Nanobody design against a Mesorhizobium YEATS domain-containing protein

Target, a YEATS domain-containing protein from an unclassified Mesorhizobium (possibly a single domain of it): MTIRIRQKSKYQGDDWWRWSIWVEGTPAELDGIEKVIYTLHPTFANPVRTVEDRASKFGLHSSGWGGFGVFAQVFNKDGSSQKLQHFLKLFYPNNKLSEK

Starting nanobody, numbered sequentially along its chain, as is the target: QVQLQESGGGLVQAGGSLRLSCAASGGTISSYIMGWFRQAPGKEREFVAASRPSGGRTYYADSVRGRFTISRDNAKNTVYLEMNSLKPEDTAVYYCAAASALVQDFTEPDSYKFWGQGTQVTVSS

Here is the predicted structure of the unmutated complex.
């Protein structure tokens, strides 16, 4: 029950980033997950994204110009589920946070 | 409601240049993210370039950065794609598209609400 959403981003220039989010936890915790449903901001096309790939730690990759709140519902193989939230933050190369 | 019409495509030799135009009607381009996409036979439609309405920022796919330039003429309600140093792999149908100014993933075709019919660009070796 100590899983959380982690992220990374890479600035591409012109106030544009490629970013990723995934579930961080122990191998045993991740092995217990069936799928993750991420809900992105309405400014994304198809903002509800289902990810079943354990090998990528249920990773989702996308891009954009601004930060936002990400909601994740984690469905476990035993039928239980939990909700996680992560505020995606985009950083310039000098580690300054984008205000957008 | 917004209608887009591309023009300016054609046959050009490798290393050459071409300028595409996208005339808009039924709405002003100043309210939209304007994008160029392309699709080669048997391939998925891919992002080429985009222009945001505020600030005039432009974005390019890595494969065209430094060779292609997107621009706007608001008085003519028209978007352009200037293509230089053309390569055979640039051969495709080029589409103009418009999306809400708020869209985050404007490199994704699904983010765009309005599309032109496309113009063929063929680059011979």
């Amino acid at each position: 029950m100590t899983i959380r959403i982690r992220q990374k981003s890479k600035y591409q220039g012109d106030d544009w980033w490629r970013w990723s989010i995934w579930v961080e936890g122990t191998p045993a915790e991740l092995d217990g997950i069936e799928k993750v449903i991420y809900t992105l901001h309405p400014t994304f096309a198809n903002p509800v994204r289902t990810v079943e790939d354990r090998a990528s730690k249920f990773g989702l990759h996308s891009s954009g110009w601004g930060g936002f709140g990400v909601f994740a519902q984690v469905f476990n193989k035993d039928g239980s589920s939990q909700k996680l939230q992560h505020f995606l933050k985009l950083f310039y190369p000098n580690n300054k946070l984008s205000e957008k | 409601q917004v209608q887009l019409q591309e023009s300016g495509g054609g046959l050009v030799q490798a290393g050459g240049s071409l300028r595409l135009s996208c005339a808009a009607s039924g709405g002003t381009i100043s309210s939209y993210i304007m994008g160029w996409f392309r699709q080669a036979p048997g391939k998925e439609r891919e992002f080429v370039a985009a222009s945001r309405p505020s600030g005039g920022r432009t974005y390019y796919a890595d494969s065209v950065r430094g060779r292609f330039t997107i621009s706007r003429d608001n008085a003519k309600n028209t978007v352009y794609l200037e293509m230089n140093s053309l390569k055979p792999e640039d051969t495709a149908v080029y589409y103009c598209a418009a999306a809400s100014a708020l869209v985050q993933d404007f490199t994704e075709p699904d983010s765009y609400k309005f599309w032109g019919q496309g113009t063929q660009v063929t680059v011979s070796s």

Nothing here has been tested at the bench; all structures and effects on binding are computed predictions.

The first mutant, Arg57→Tyr in the binder's CDR2, is predicted to be beneficial. Arg57 lies against the target's loop residues Asp14 and Asp15 and forms a salt bridge with the latter. Tyr57 keeps only the packing on Asp14, and a salt bridge from binder framework residue Asp62 to target Arg18 also disappears. Exposed ion pairs often contribute little, since water competes for both charges, but these contacts do not explain a gain. The Tyr57 design becomes the baseline.

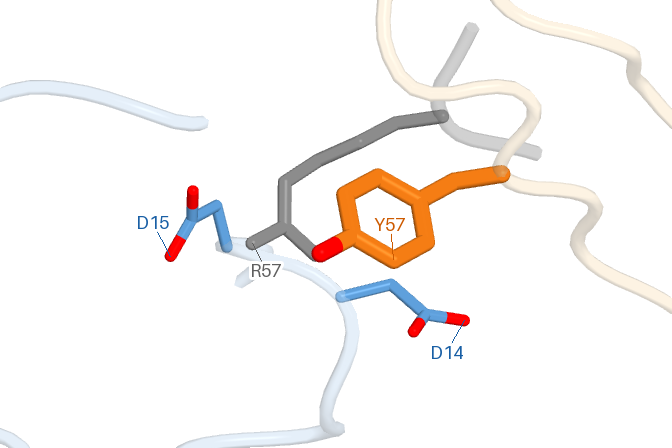
Arg57→Tyr beside target Asp14 and Asp15, with the old side chain gray, the new one orange and target residues blue. Each close-up shows one of several predicted models, with close polar atoms joined by dashes; a bond that most other predictions lack is treated as absent in the text.

Arg52→Asn/Asp105→Tyr/Asp110→Tyr scores far below the baseline, and its complex cannot be placed reliably. In the baseline, Arg52 of CDR2 only grazes target Asp15. In CDR3, Asp105 rests on target Phe44 and pairs with Arg49, while Asp110 hydrogen-bonds to Asn46. Exchanging small carboxylates for bulky neutral rings plausibly disrupts these polar contacts, though no one replacement can be blamed.

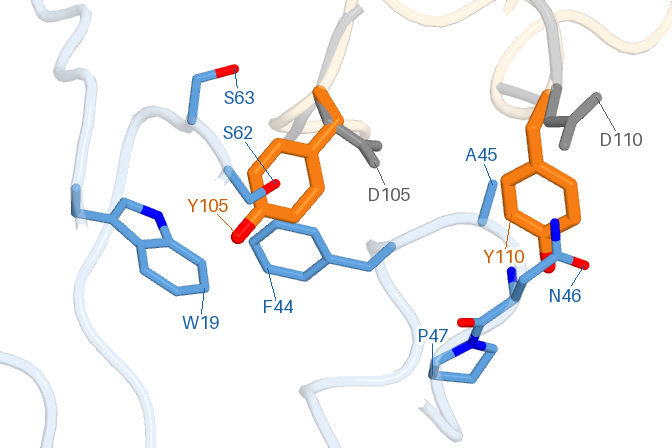
Asp105→Tyr/Asp110→Tyr laid onto the baseline pose, near target Phe44, Asn46 and Ser63.

Thr58→Tyr/Val103→Asn/Gln104→Leu underperforms badly in silico, with no dependable binding mode. Thr58 in CDR2 is marginal to target Asp14, and Val103 in CDR3 bonds to target Trp65 through its backbone. Gln104 does much more: it packs against target Thr43, Phe44, Gly64 and Trp65, pairs backbones with Thr43, and hydrogen-bonds to Thr43 and the main chain of Trp65 and Gly66. Leucine cannot supply the amide's hydrogen bonds, which makes it the likeliest cause, although it is not isolated here.

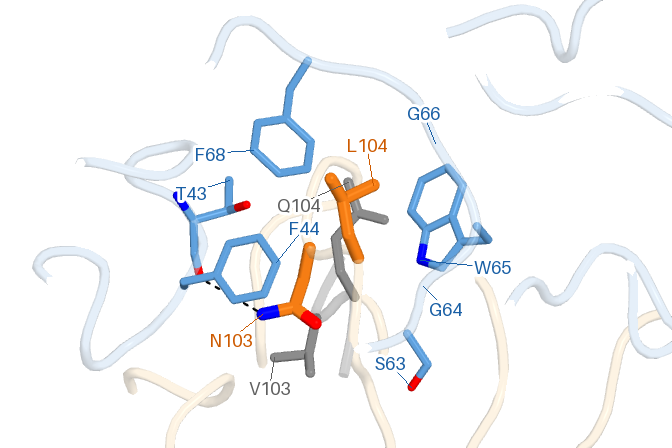
Gln104→Leu/Val103→Asn among target Thr43, Phe44, Trp65 and Gly66.

Arg52→Asn/Tyr59→Leu/Thr107→Ile is predicted to be strongly deleterious. Asn52 makes no consistent contact with the target. Leu59 in CDR2 still packs on target Trp16, as the tyrosine does, and Ile107 in CDR3 brushes Arg18 in addition to the threonine's faint contacts with Trp16 and Ser63. Such modest differences do not account for the size of the drop.

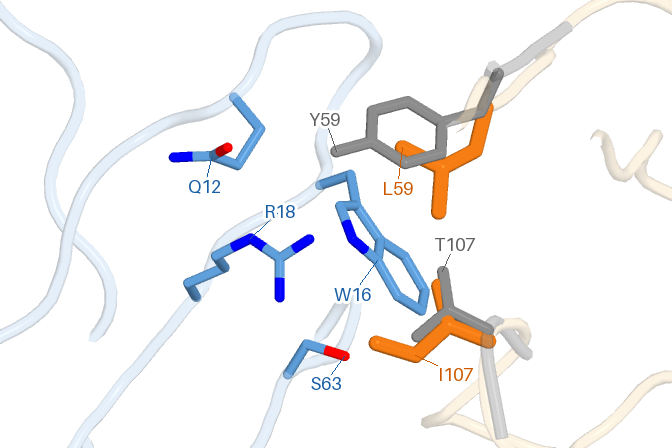
Tyr59→Leu/Thr107→Ile around target Trp16, Arg18 and Ser63.

With Arg52→Ser/Leu102→Ile/Ser111→Ile, the design scores far below the baseline and its docking becomes uncertain. The original side chains do little directly: Arg52 skims target Asp15, Ser111 skims Ala45, and Leu102 bonds to Trp65 through its backbone. Two new β-branched residues might distort CDR3, or the long arginine might matter more than its contact suggests. This mutant cannot separate those possibilities.

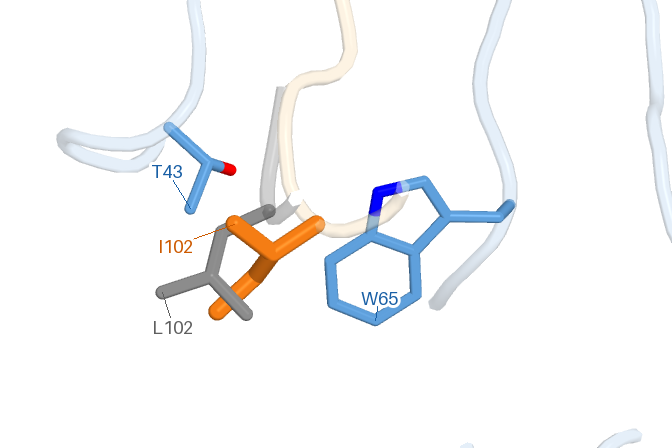
Leu102→Ile next to target Thr43 and Trp65.

Tyr59→Glu on its own underperforms the baseline in silico. The binder gives up the tyrosine's packing on target Trp16 and gains a salt bridge to Arg18, on the neighboring stretch of the same strand. Binder Arg52 and Tyr57 now lie against Trp16, and Tyr57 also reaches target Gln12. The charges are complementary, but in this background the new contacts apparently fail to repay the loss of the ring.

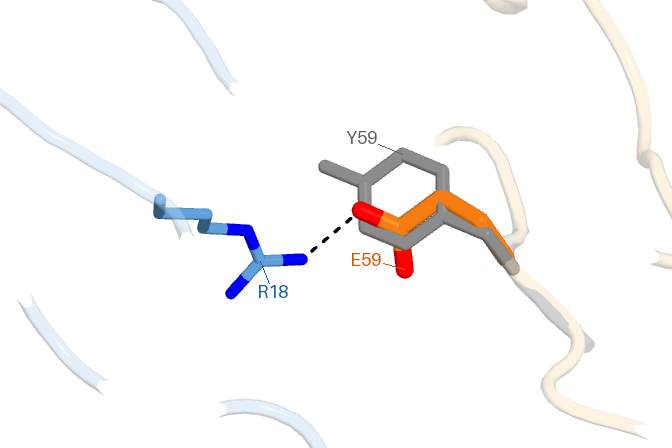
Tyr59→Glu and target Arg18, with the old binder laid onto the new pose.

Arg52→Asn/Tyr57→Ala/Leu102→Tyr is predicted to be highly deleterious, leaving no trustworthy pose. Alanine removes the ring that covers target Asp14, and asparagine shortens the side chain near Asp15, so CDR2 may have too little left to reach this loop. The bulkier residue at 102, whose baseline contact is a main-chain bond to target Trp65, cannot be judged separately here.

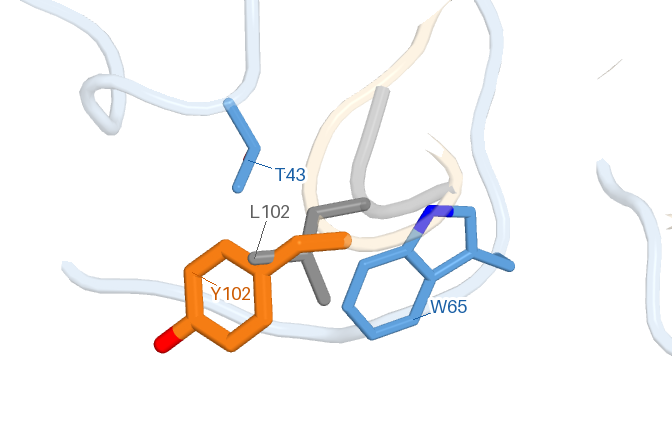
Leu102→Tyr laid onto the baseline pose, beside target Thr43 and Trp65.

Tyr57→Phe/Thr58→Glu/Phe106→Tyr scores far below the baseline. The contacts look much the same: Phe57 sits on target Asp14, Glu58 grazes it, and Tyr106 in CDR3 packs on target Trp16 as the phenylalanine does. A new negative charge beside Asp14 could be repulsive, and the removed and added hydroxyls may also matter, but the contacts alone offer no explanation.

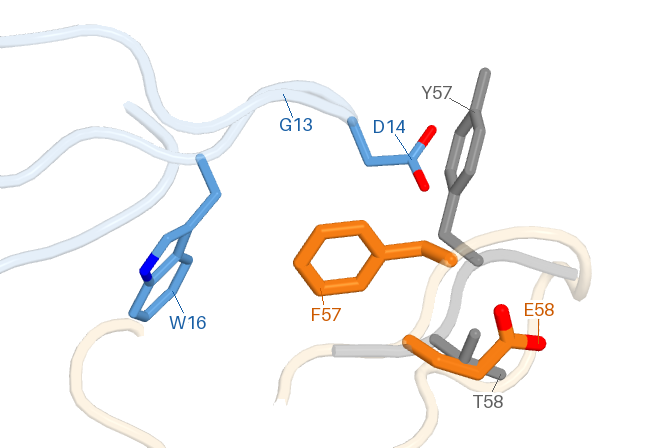
Tyr57→Phe/Thr58→Glu near target Gly13, Asp14 and Trp16.

The mutant Tyr57→His/Val103→Ile/Gln104→His underperforms by a wide margin in silico and has no well-defined position on the target. It alters the ring on target Asp14, the residue whose backbone bonds to Trp65, and the glutamine that links Thr43 to Trp65 and Gly66. Histidine is polar, but its rigid ring probably cannot put a donor and acceptor where the glutamine's amide does.

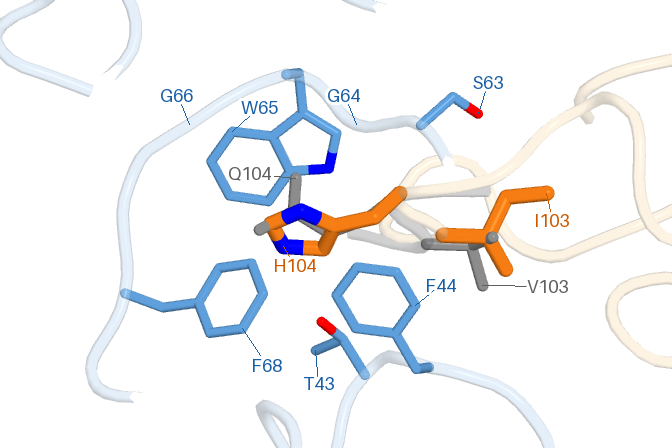
Gln104→His/Val103→Ile among target Thr43, Phe44, Trp65 and Gly66.

Tyr57→Phe/Tyr59→Leu/Asp110→Asn is predicted to be deleterious. Phe57 and Leu59 preserve the packing on target Asp14 and Trp16, respectively. The visible loss is at 110, where the aspartate's hydrogen bond to target Asn46 gives way to glancing contact with Ala45 and Asn46. A carboxylate is a stronger acceptor than an amide, which could explain this, though the CDR2 replacements may share the cost.

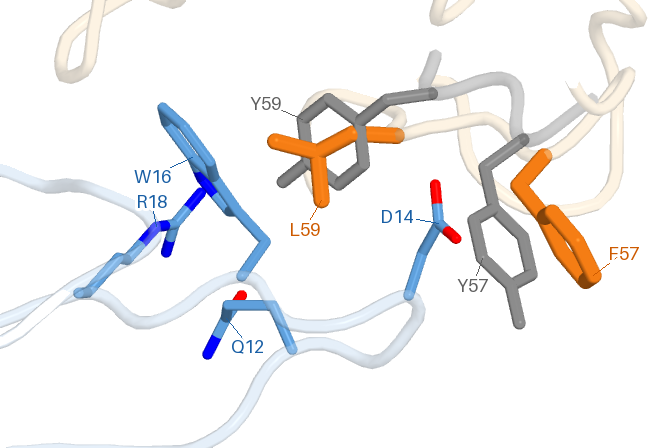
Tyr59→Leu/Tyr57→Phe near target Asp14, Trp16 and Arg18.

The single replacement Phe106→Leu scores below the baseline. Both side chains pack on target Trp16, so the partner is unchanged. Leucine is smaller and lacks a flat aromatic face, and in this setting it probably covers the indole less well.

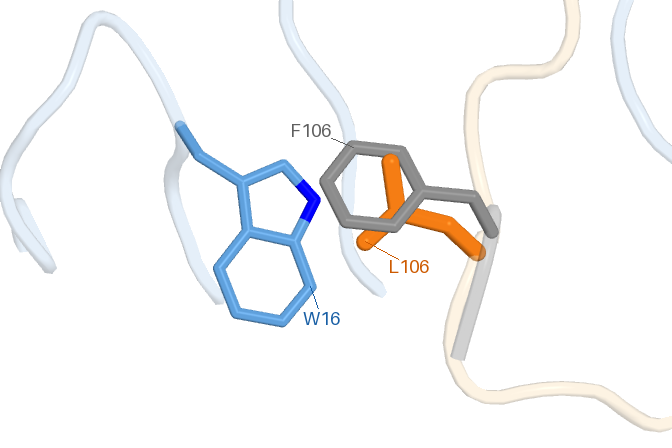
Phe106→Leu against target Trp16.

Gln104→His alone is predicted to be severely deleterious, and the complex no longer settles into a reliable pose. This isolates the glutamine, which packs between the target's Thr43–Phe44 and Gly64–Gly66 segments and hydrogen-bonds to both. Main-chain groups offer little freedom to adapt, so the site seems to need the amide's particular reach and geometry. This replacement could by itself account for the fall of the earlier mutant containing His104.

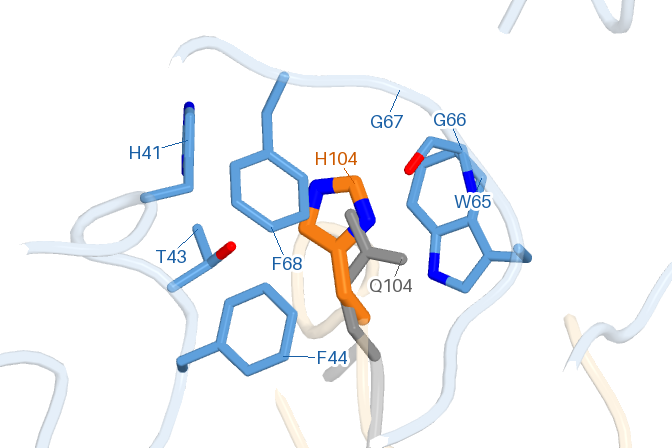
Gln104→His surrounded by target His41, Thr43, Phe44, Trp65 and Gly66.

Ser111→Asp in CDR3 underperforms heavily in silico. Where the serine scarcely meets target Ala45, the aspartate packs on it and hydrogen-bonds to its backbone, and binder Asp105 gains contact with target Ser63. Added contacts do not explain a decline. One possibility is that another charge, close to the binder's own Glu108 and Asp110, strains the loop or is costly to strip of water.

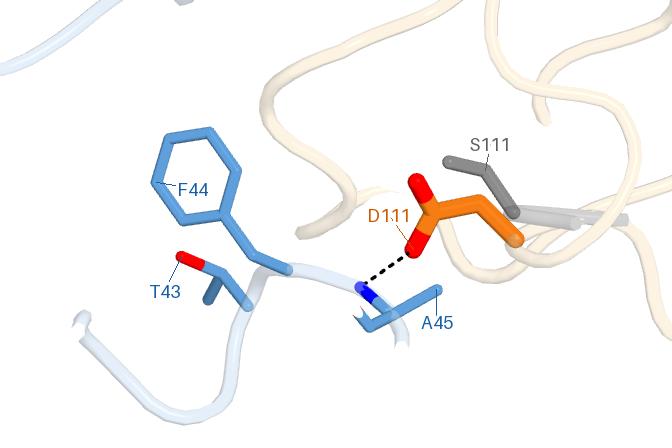
Ser111→Asp beside target Thr43, Phe44 and Ala45.

Leu102→Tyr is predicted to be neutral, and the baseline keeps its leucine. The hydrogen bond to target Trp65 comes from the backbone and survives the larger side chain. This suggests that the earlier Arg52→Asn/Tyr57→Ala/Leu102→Tyr mutant suffered mainly from its CDR2 replacements.

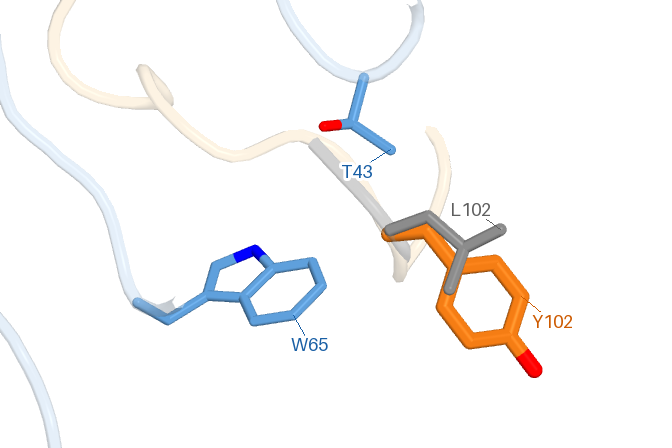
Leu102→Tyr next to target Thr43 and Trp65.

Leu102→Asp scores about level with the baseline and is not carried forward. Asp102 rests against target Thr43, and the backbone bond to Trp65 is no longer seen. With aliphatic, aromatic and acidic residues performing alike, the position appears to ask little of its side chain.

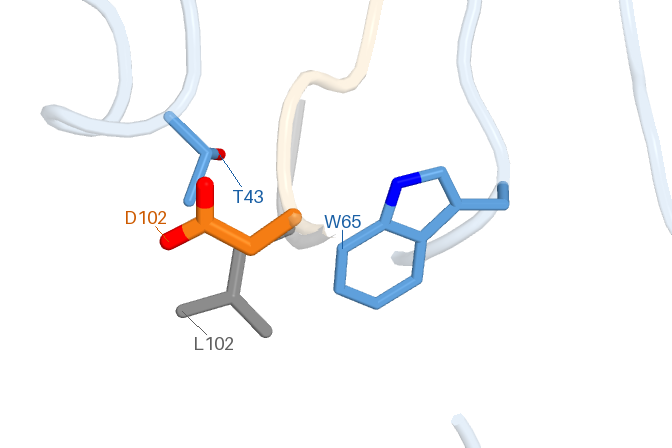
Leu102→Asp next to target Thr43 and Trp65.

Ile33→Thr/Tyr57→Arg/Ala101→Pro makes no appreciable difference in silico, so the baseline stands. Neither position 33 in CDR1 nor 101 in CDR3 makes lasting contact with the target, before or after. The restored Arg57 again packs on target Asp14 and Asp15 and forms its salt bridge with Asp15, while binder Asp110 loses its hydrogen bond to Asn46. Arginine is therefore workable at 57 in this combination, perhaps because the other replacements offset its earlier disadvantage.

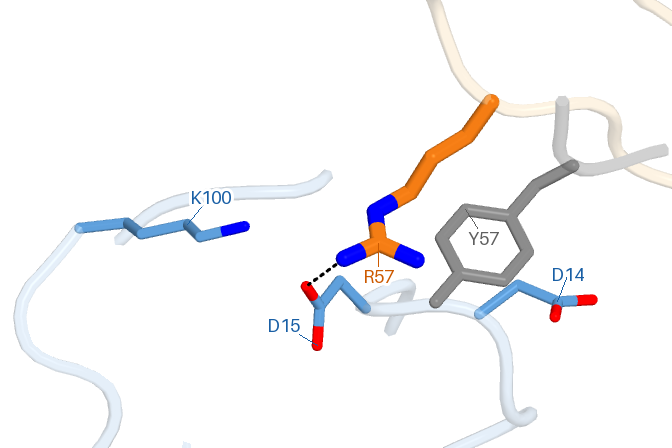
Tyr57→Arg with target Asp14, Asp15 and Lys100.

Gln104→Tyr/Asp105→Ser/Phe106→Leu scores far below the baseline, without a credible docked structure. The replacements remove the amide that bonds to target Thr43, Trp65 and Gly66, the charge that pairs with Arg49, and the ring on Trp16. Given the result for His104, a still larger ring there is a likely contributor, but the shares cannot be apportioned.

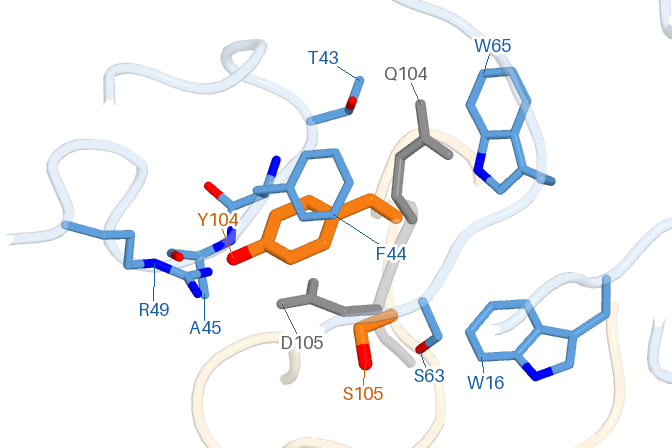
Gln104→Tyr/Asp105→Ser laid onto the baseline pose, near target Thr43, Phe44, Arg49 and Trp65.

Tyr59→Glu/Phe106→Leu/Ser111→Gly outperforms the baseline in silico and takes its place. Glu59 trades packing on target Trp16 for a salt bridge with Arg18, Leu106 stays on Trp16, and Gly111, like the serine, only brushes Ala45. Binder Arg52 now packs on Trp16 and forms a salt bridge with target Asp14, to which binder Ser54 also hydrogen-bonds. In CDR3, Val103 loses its backbone bond to target Trp65 and Gln104 its packing on Thr43.

Both Glu59 and Leu106 are predicted to be deleterious singly, so the gain depends on context. Smaller neighbors may let Arg52 settle against Trp16 and Asp14, and glycine may relax CDR3. Gly111 is not tested alone, so the credit belongs to the combination.

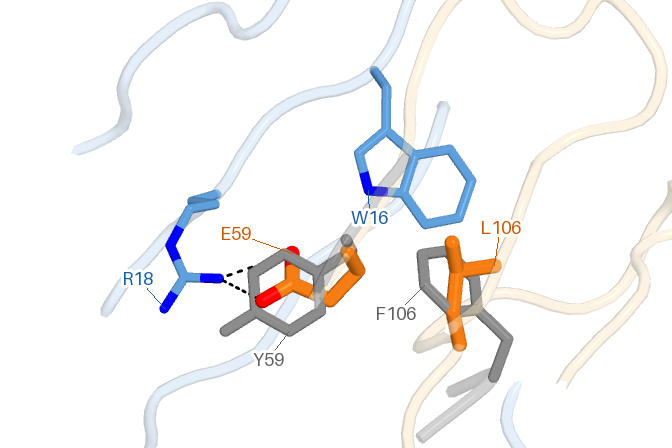
Tyr59→Glu/Phe106→Leu with target Trp16 and Arg18, the old binder laid onto the new pose.

Arg52→Met/Leu106→Trp/Asp110→Trp is predicted to be strongly deleterious relative to the new baseline, and no convincing pose emerges. Methionine might mimic the arginine's packing on target Trp16, but cannot form its salt bridge and hydrogen bond with Asp14. Tryptophan at 106 may crowd Trp16, and at 110 it removes the carboxylate that bonds to target Asn46. Any of these could contribute.

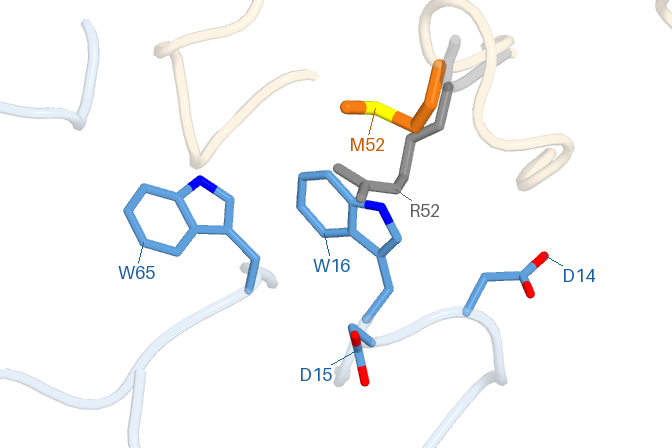
Arg52→Met near target Asp14, Asp15, Trp16 and Trp65.

The best design overall is Arg57→Tyr/Tyr59→Glu/Phe106→Leu/Ser111→Gly, which scores far above the starting nanobody and has a confidently modelled interface.

Its sequence is: QVQLQESGGGLVQAGGSLRLSCAASGGTISSYIMGWFRQAPGKEREFVAASRPSGGYTEYADSVRGRFTISRDNAKNTVYLEMNSLKPEDTAVYYCAAASALVQDLTEPDGYKFWGQGTQVTVSS

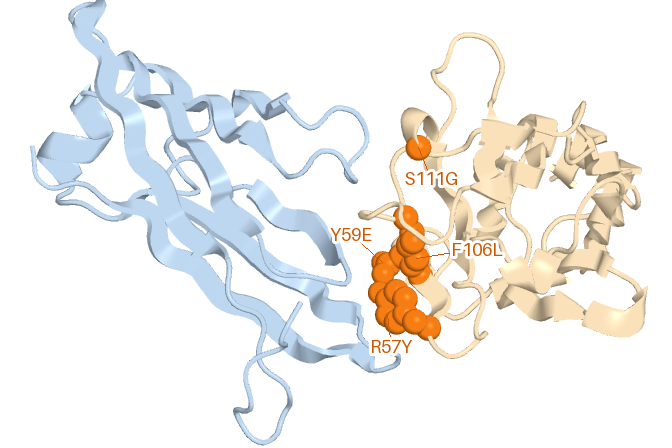
The final complex, with the target pale blue, the binder pale orange and side chains that differ from the start as orange spheres.

Against this target, the predictions most clearly favor keeping the binder's Gln104, whose amide fits among target Thr43, Phe44 and Gly64–Gly66. Every mutant that replaces it loses a reliable pose. They also favor small acidic side chains nearby: Asp105 packs on target Phe44, pairs with Arg49 and hydrogen-bonds to Ser62 and the backbone of Ser63, while Asp110, joined by Glu108, bonds to Asn46. The case for both aspartates rests on combined mutants.

Around target Trp16, the predictions favor nonpolar packing ringed by complementary charges. Binder Arg52 spans Trp16 and Asp14, Ser54 bonds to Asp14, and Tyr57 covers Gln12, Asp14 and Trp16. Position 106 suits a moderately sized hydrophobic residue. Leu106 and the Glu59 that pairs with target Arg18 are favored together with Gly111, whereas Phe106 and Tyr59 do better when each is changed singly. Position 102 is comparatively permissive.

The changes to avoid are a ring or leucine at 104, aspartate at 111 and, on the less direct evidence of combined mutants, loss of Arg52 or bulky aromatics at 105 and 110. An extra modelled hydrogen bond or salt bridge is not enough to expect tighter binding, and each replacement needs judging alongside its neighbors.